Designing a minibinder against a MaoC family dehydratase

The target is a MaoC family dehydratase from Escherichia albertii.

Target sequence: MTEAHIVAFAGITGDFFDVHMDDEFARQQGFPGRIAHGLLGLALTDGLKTRCTVRLRGIATLGWNWSFCEPLLPGDRISARICVVKKRPTKNSARGIVTFALQVINQQDVVIQQGETLLMMQY

Starting binder sequence: SEEEKEVEKLKKKLYKEFAKMAKEKFGDGVEIEIGDSLTIRLKKPSEEAKKKFSELADELFKEQRKRMAKTGYNPMLMPLEDEDGDMKVLIN

Modelled complex:
Amino acid sequence: MTEAHIVAFAGITGDFFDVHMDDEFARQQGFPGRIAHGLLGLALTDGLKTRCTVRLRGIATLGWNWSFCEPLLPGDRISARICVVKKRPTKNSARGIVTFALQVINQQDVVIQQGETLLMMQY
Amino acid sequence: SEEEKEVEKLKKKLYKEFAKMAKEKFGDGVEIEIGDSLTIRLKKPSEEAKKKFSELADELFKEQRKRMAKTGYNPMLMPLEDEDGDMKVLIN
Repeated sequence: MTEAHIVAFAGITGDFFDVHMDDEFARQQGFPGRIAHGLLGLALTDGLKTRCTVRLRGIATLGWNWSFCEPLLPGDRISARICVVKKRPTKNSARGIVTFALQVINQQDVVIQQGETLLMMQY
Repeated sequence: SEEEKEVEKLKKKLYKEFAKMAKEKFGDGVEIEIGDSLTIRLKKPSEEAKKKFSELADELFKEQRKRMAKTGYNPMLMPLEDEDGDMKVLIN
């Protein structure tokens, strides 16, 4: 994850808060420099989830319950531990509601973000 | 791109190495599928074997993250519950 990703995410979302854009301001807050948007980390992790669900097509995200534990920094490498914790059928047998639990882990084996998402999926 | 092709080559190489490690540790007790992901299934394990399998999965995930650190690839580990009492993990 790079500064270019942060700038691009700011451009997409309109979130240009100084902690994401201004290294000096971020240092004044006790960070090593600018930090990624928390939602950028969530978005990247949601993208990683699709590599394990290629046989199941996502229809709609129904919800997130998410914690931002540590900052995501430029130069950080992320990985995800992703677990299916529940599957619930719908009235349409071609569809189900899947609860994923996710942990975002940096290159130092620190969990920096974690939570759950509910996703309606087509079988 | 040439970079994406190199990542796929390294990923597939690691899957073969990881498959070998799983077979060495569990023998005929494991089933392995290599495709876009690496899937390892441990058949009806004892509680002790479940613990050892979880430790192996964590080791493989850490090794993939280490070996692919310079590529920009973001690995993932997905434990899968099997209805047959088996234990299953997907690595990508």

Nothing here is measured in the laboratory: every structure and outcome is a computed prediction.

In the first trial, which way does predicted binding move when the binder takes M to I at position 76 and P to I at position 79? Sharply upward. Both positions lie in the binder's third strand. I76 keeps methionine's contacts with the target's R51 and C52, trading A80 for L48. I79 still rests on the target's C83 and now forms backbone hydrogen bonds with its I82 and V84. Proline lacks a backbone NH, so replacing it plausibly extends the pairing between binder and target strands, though neither mutation is tested alone. This variant becomes the working design.

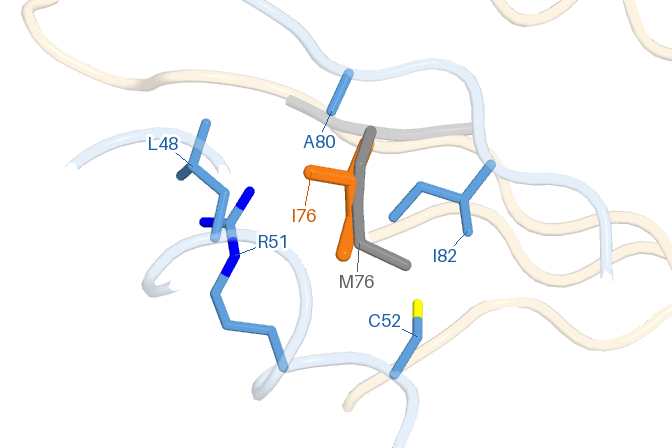
M to I at position 76 near the target's L48, R51 and C52, with the old side chain gray, the new one orange and target residues blue. Each close-up shows one of several predicted models, with close polar atoms joined by dashes; a bond that most other predictions lack is treated as absent in the text.

How would N to F at position 74, P to Y at position 75 and I to D at position 79 change the modelled interaction? They would weaken it greatly. In the loop before the third strand, F74 loses asparagine's backbone hydrogen bond to the target's R51, and Y75 loses proline's to S79 and A80. D79 gains a salt bridge with the target's R81 but leaves C83. The loop's lost bonds may outweigh that new charge pair.

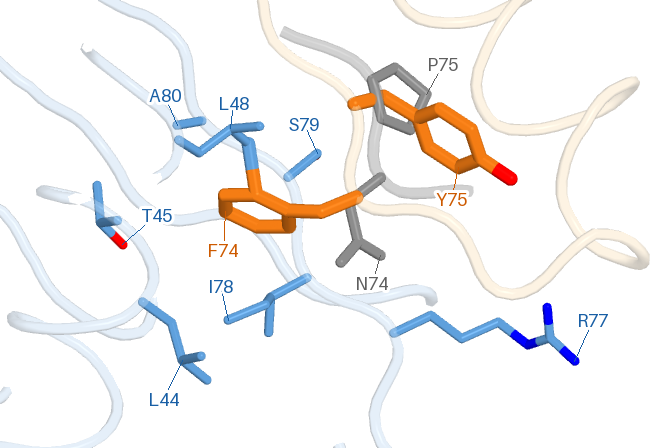
N to F at position 74 and P to Y at position 75, near the target's L48, I78, S79 and A80.

How would predicted binding shift with F to Y at position 61 and M to Q at position 78? It would fall steeply, leaving no reliable binding arrangement. In the working design, F61 on the second helix lies against the target's S79, A80 and R81, while M78 touches its C52, I82 and F100. Both mutations add polarity at packed sites, but either could be responsible.

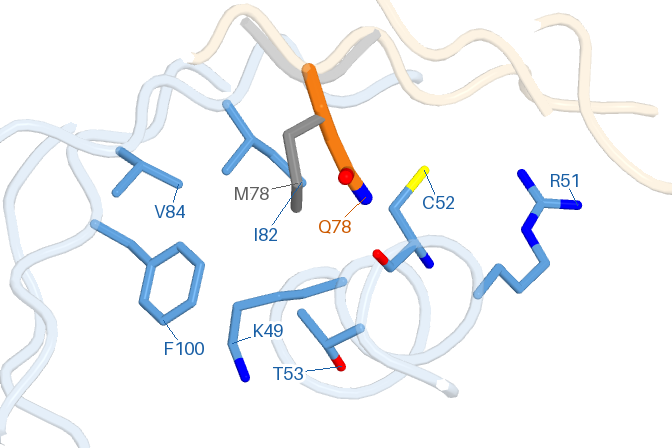
M to Q at position 78, laid onto the earlier pose near the target's C52, I82 and F100.

Do F to W at position 61, T to I at position 71 and I to V at position 79 favour predicted binding or disfavour it? They strongly disfavour it, and the binder finds no convincing placement. Tryptophan may be too large for the site F61 fills. However, valine also shortens the side chain facing the target's C83, and T71, with no lasting target contact, could matter to the binder's second helix.

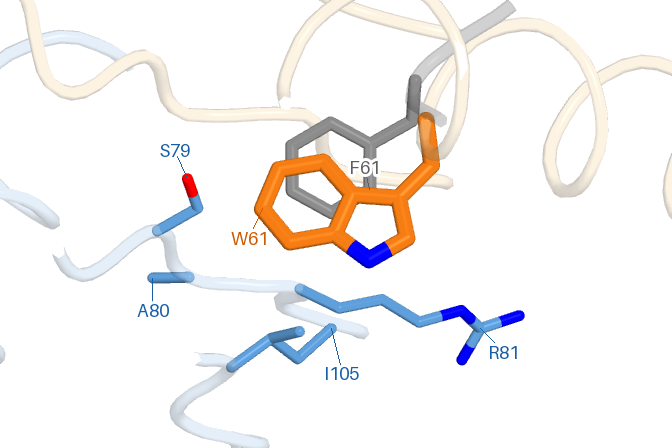
F to W at position 61, laid onto the earlier pose near the target's S79, A80 and R81.

Do A to Y at position 69, Y to W at position 73 and N to Q at position 74 improve predicted binding? No, they are a large regression, with no trustworthy complex. The original A69 hydrogen-bonds through backbone to the target's R77, and Y73 and N74 both bond to its R51. Every replacement is larger, so crowding where the helix gives way to the loop is a possible cause.

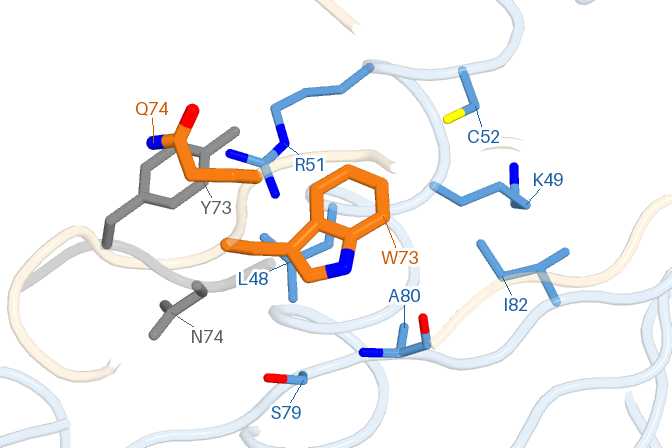
Y to W at position 73 and N to Q at position 74, laid onto the earlier pose near the target's L48 and R51.

Which way does computed binding go with Q to F at position 64, M to L at position 78 and D to N at position 86? Upward. L78 holds on to the target's C52 and I82 but no longer reaches F100, and positions 64 and 86 stay out of steady contact. Elsewhere, binder R65, N74 and P75 gain contacts with the target's I105, I78 and S79, respectively, suggesting a closer overall fit. All three mutations enter the working design.

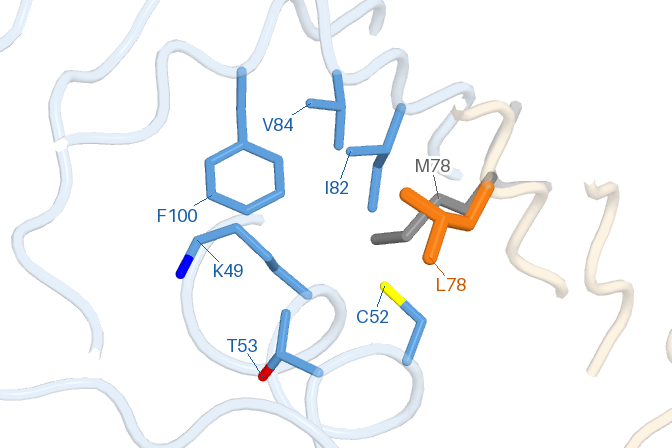
M to L at position 78 near the target's C52, I82 and F100.

What would G to S at position 72 and N to D at position 74 do to the predicted interaction? They would leave it about the same. D74 keeps the backbone bond to the target's R51 and swaps its I78 contacts for a salt bridge with R77. S72, where glycine only grazed R77, now bonds to it through backbone. These gains bring no clear benefit, so the working design stands.

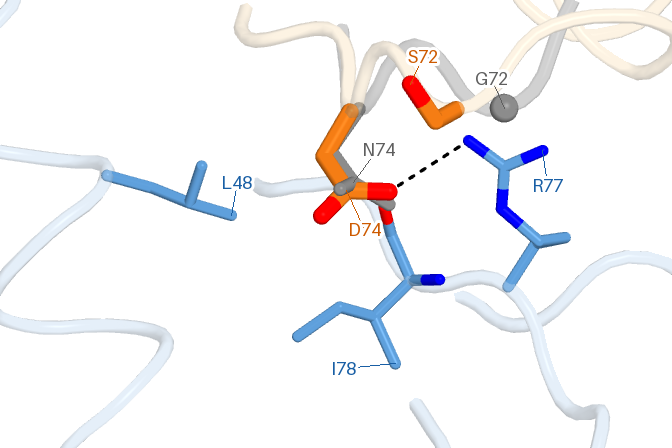
G to S at position 72 and N to D at position 74, near the target's L48, R77 and I78.

How would modelled binding respond to L to Y at position 77, K to H at position 88 and N to Q at position 92? It would weaken greatly. Y77 preserves leucine's strand pairing and adds a hydrogen bond to the target's R81. In the fourth strand, Q92 keeps the backbone bond to the target's R51, and position 88 remains out of contact. The contacts do not explain the decline.

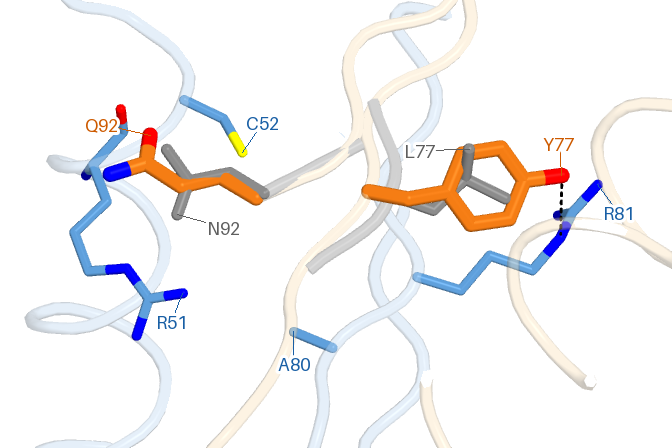
L to Y at position 77 and N to Q at position 92, near the target's R51 and R81.

Are G to K at position 72 and L to D at position 77 expected to help binding or hurt it? They hurt it badly, and the binder shifts. K72 makes no lasting contact. D77 bonds to the target's S79 but loses leucine's packing on R81 and its pairing with I82, while binder A69 and Y73 lose their hydrogen bonds to the target. Aspartate is a poor strand former, which may contribute.

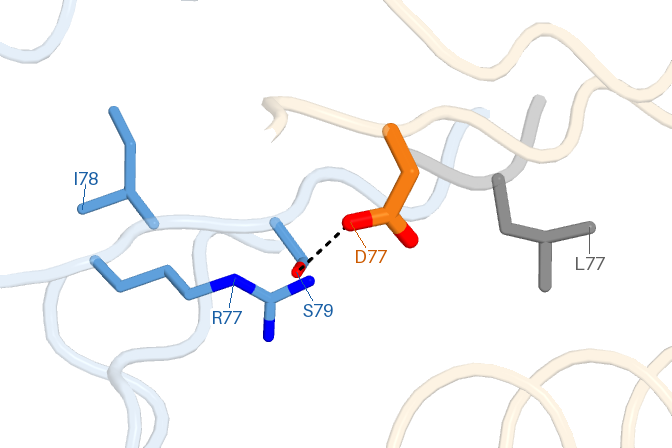
L to D at position 77 near the target's R77, I78 and S79, with the old binder laid onto the new pose.

Is the variant with P to M at position 75 and N to H at position 92 a predicted improvement? No, it is much worse. M75 keeps the backbone bond to the target's A80 but stops touching S79, while H92 keeps its bond to R51 and adds packing there. Such small contact changes say little; proline's rigidity may help shape the loop.

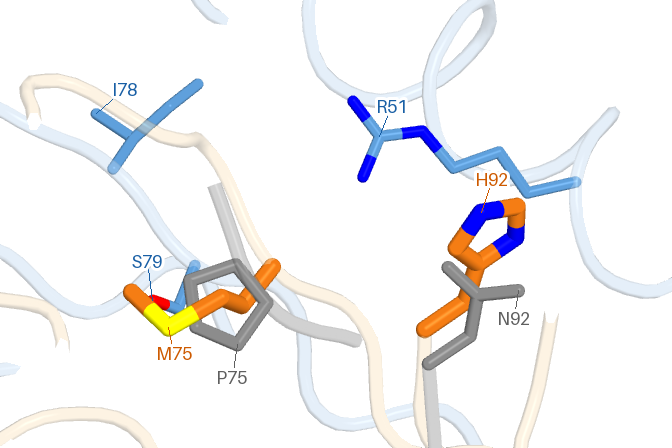
P to M at position 75 and N to H at position 92, near the target's R51 and S79.

In which direction do K to A at position 62 and T to V at position 71 move predicted binding? Far downward, with the binder docking differently. K62 only brushed the target's D109, and neither T71 nor the replacements hold a target contact. Direct contacts offer no clear reason, although the lost positive charge or an altered helix end could matter.

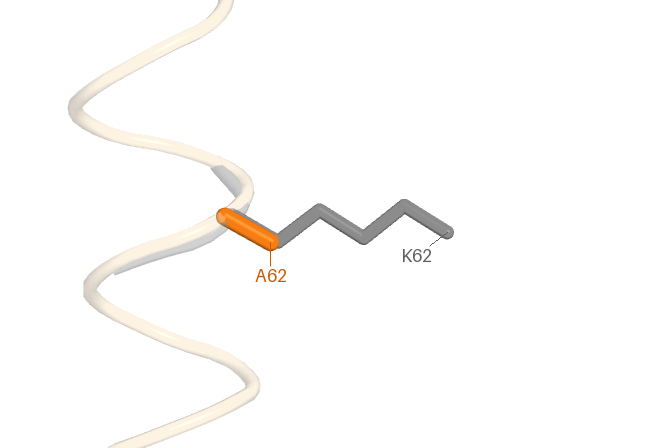
K to A at position 62, with the old binder laid onto the new pose and no target residue close enough to draw.

How would D to Q at position 58 and I to M at position 79 alter the computed interaction? They would weaken it severely, again with a different docking. On the second helix, Q58 gives up the salt bridge with the target's R81 and lands on V54. M79 lies against the target's C52, without the former strand pairing. The charge pair may help hold the binder in place.

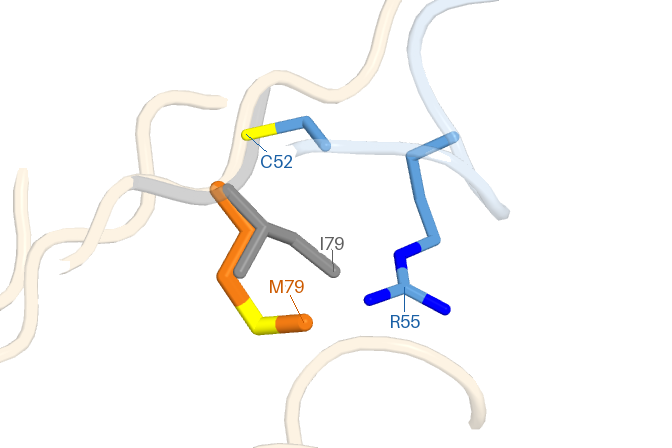
I to M at position 79 near the target's C52 and R55, with the old binder laid onto the new pose.

Where would predicted binding go with D to F at position 82 and K to R at position 88? It would weaken. Neither original residue has a steady target contact. F82 only skims the target's K87, and R88 comes close to its R55. Repulsion between the arginines is possible, as is a cost from exposing phenylalanine.

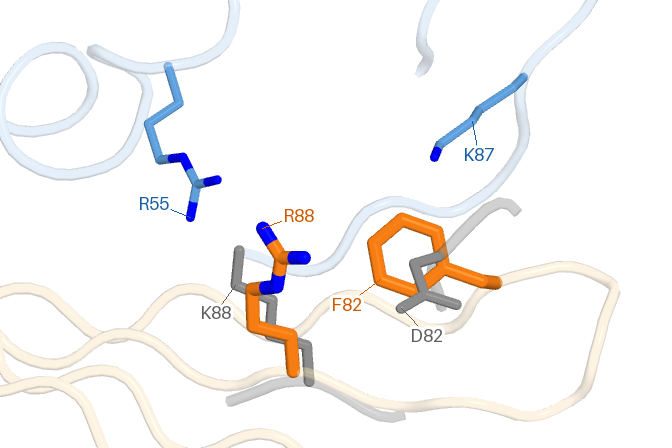
D to F at position 82 and K to R at position 88, near the target's R55 and K87.

Do the predictions favour L to V at position 78, I to V at position 79 and E to M at position 81, or disfavour them? Neither, it seems. The strand slides, so V79 pairs with the target's A80 and I82, and M81, whose predecessor bonded to K87, takes over the pairing with I82 and V84. V78 adds contacts with the target's L48 and A80. This alternative alignment appears comparable, and the working design stays.

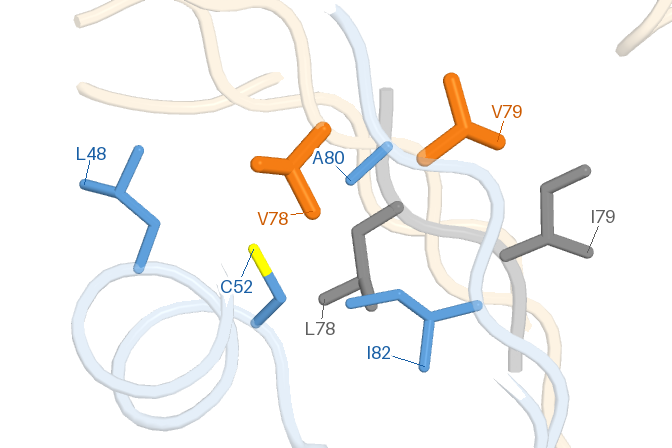
L to V at position 78 and I to V at position 79 near the target's L48, C52, A80 and I82, with the old binder laid onto the new pose.

Do L to K at position 78 and K to R at position 88 make a better predicted binder? No, it is about level and is not kept. K78 leaves the target's C52, but its long chain still lies on I82 and it hydrogen-bonds to T53 and the backbone of K49 and R51. A charge seems tolerable here when it finds partners. R88 makes no steady contact this time, so its approach to the target's R55 is not consistent.

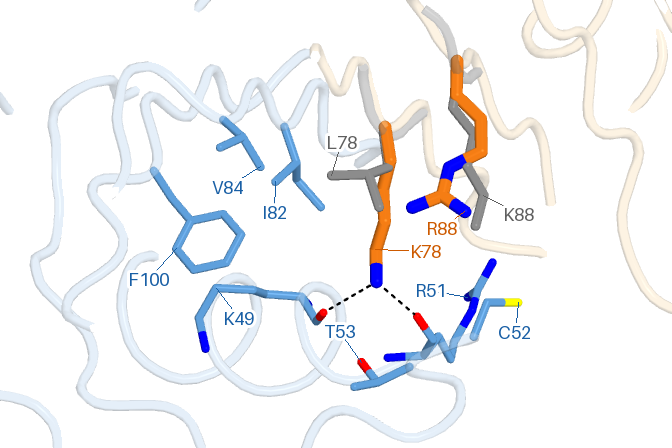
L to K at position 78 and K to R at position 88, with the target's K49, R51, T53 and I82.

Which way does modelled binding move with D to Q at position 58, N to Y at position 74 and I to W at position 76? Steeply downward, with no dependable pose. The variant removes the charge that pairs with the target's R81 and puts large rings at neighbouring sites against its L48 and R51. Lost attraction and crowding are both plausible.

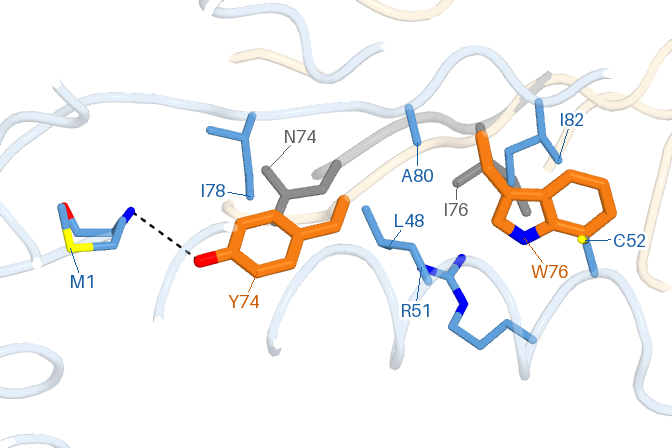
N to Y at position 74 and I to W at position 76, near the target's L48, R51 and C52.

How would I to Y at position 76, L to Y at position 80 and K to V at position 88 change the predicted interaction? They would strengthen it. Y76 keeps the target's R51 and C52 and exchanges L48 for A80 and I82, perhaps filling the space between the target's helix and strand more fully. Y80 rests on the target's V84 as leucine did, V88 makes no steady contact, and binder S37 gains a hydrogen bond to the target's R55. Together these mutations form the new working design.

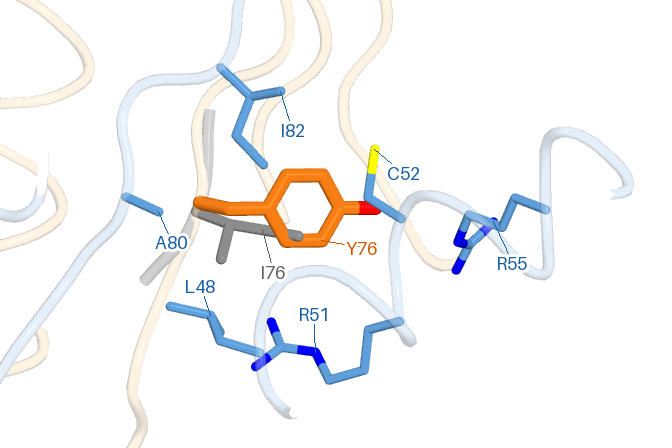
I to Y at position 76 near the target's R51, C52, A80 and I82.

How would computed binding shift with D to N at position 58, K to R at position 62 and Y to N at position 80? It would drop sharply. N58 reduces the salt bridge with the target's R81 to a hydrogen bond. R62 turns a simple contact with the target's D109 into a salt bridge, and N80 stays on V84 while bonding to K87. But binder Y76 and L78 both leave the target's C52, and S37 loses R55, so the new polar contacts may come with a looser fit.

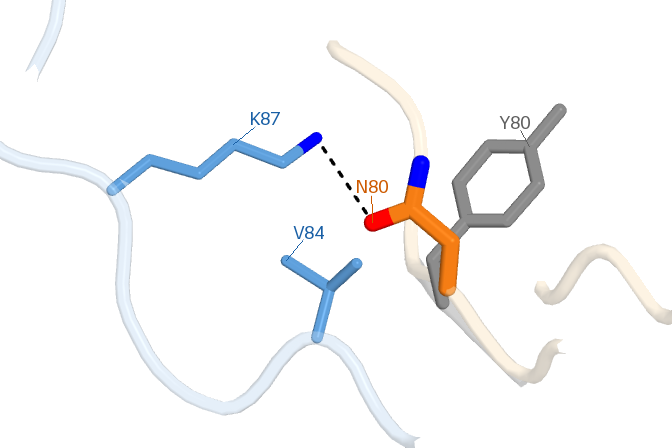
Y to N at position 80 near the target's V84 and K87.

Do P to S at position 75, Y to Q at position 76 and Y to W at position 80 favour or disfavour predicted binding? They disfavour it. S75 hydrogen-bonds to the target's S79 where proline packed, Q76 trades R51 and I82 for L48, and W80 stays on V84. Binder S37, R65 and L77 also lose contacts. Giving up the rigid proline and the tyrosine ring may cost more than the new hydrogen bonds repay.

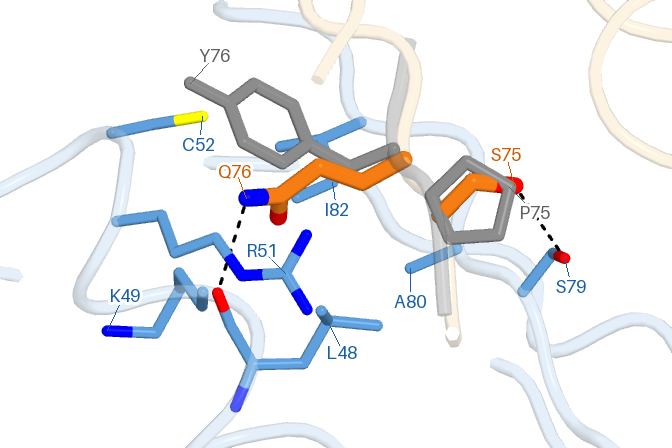
P to S at position 75 and Y to Q at position 76, near the target's L48, R51, S79 and I82.

The best design overall comes from the seventeenth trial and is predicted to bind far better than the start, with a confidently modelled interface. It carries F64, Y76, L78, I79, Y80, N86 and V88.

Final binder sequence: SEEEKEVEKLKKKLYKEFAKMAKEKFGDGVEIEIGDSLTIRLKKPSEEAKKKFSELADELFKEFRKRMAKTGYNPYLLIYEDEDGNMVVLIN

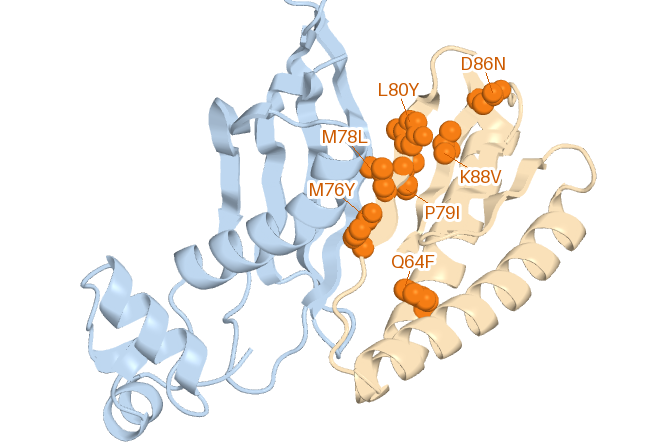
The final complex, with the target pale blue, the binder pale orange and side chains that differ from the start as orange spheres.

What does this target want from a binder? The predictions favour a strand, binder positions 75 to 81, that pairs with the target's backbone from A80 to V84. Position 76 suits isoleucine or tyrosine against the target's R51 and C52. Leucine serves at 77 and 78, though 78 also tolerates valine or lysine. Isoleucine at 79 supplies the backbone NH that proline lacks, and leucine or tyrosine at 80 covers the target's V84.

Around that strand, the predictions favour keeping Y73, N74 and N92 against the target's R51, with aspartate tolerated at 74 and proline retained at 75. On the helix, they favour D58 opposite the target's R81, F61 against its strand, and K62 and R65 near its D109. Variants that neutralise D58, enlarge positions 61 or 74, or replace T71, P75, L77 or N92 all fare worse, although mutations always come in groups, so individual blame is uncertain. Above all, the predictions argue against adding a hydrogen bond or salt bridge at the expense of strand pairing and close packing.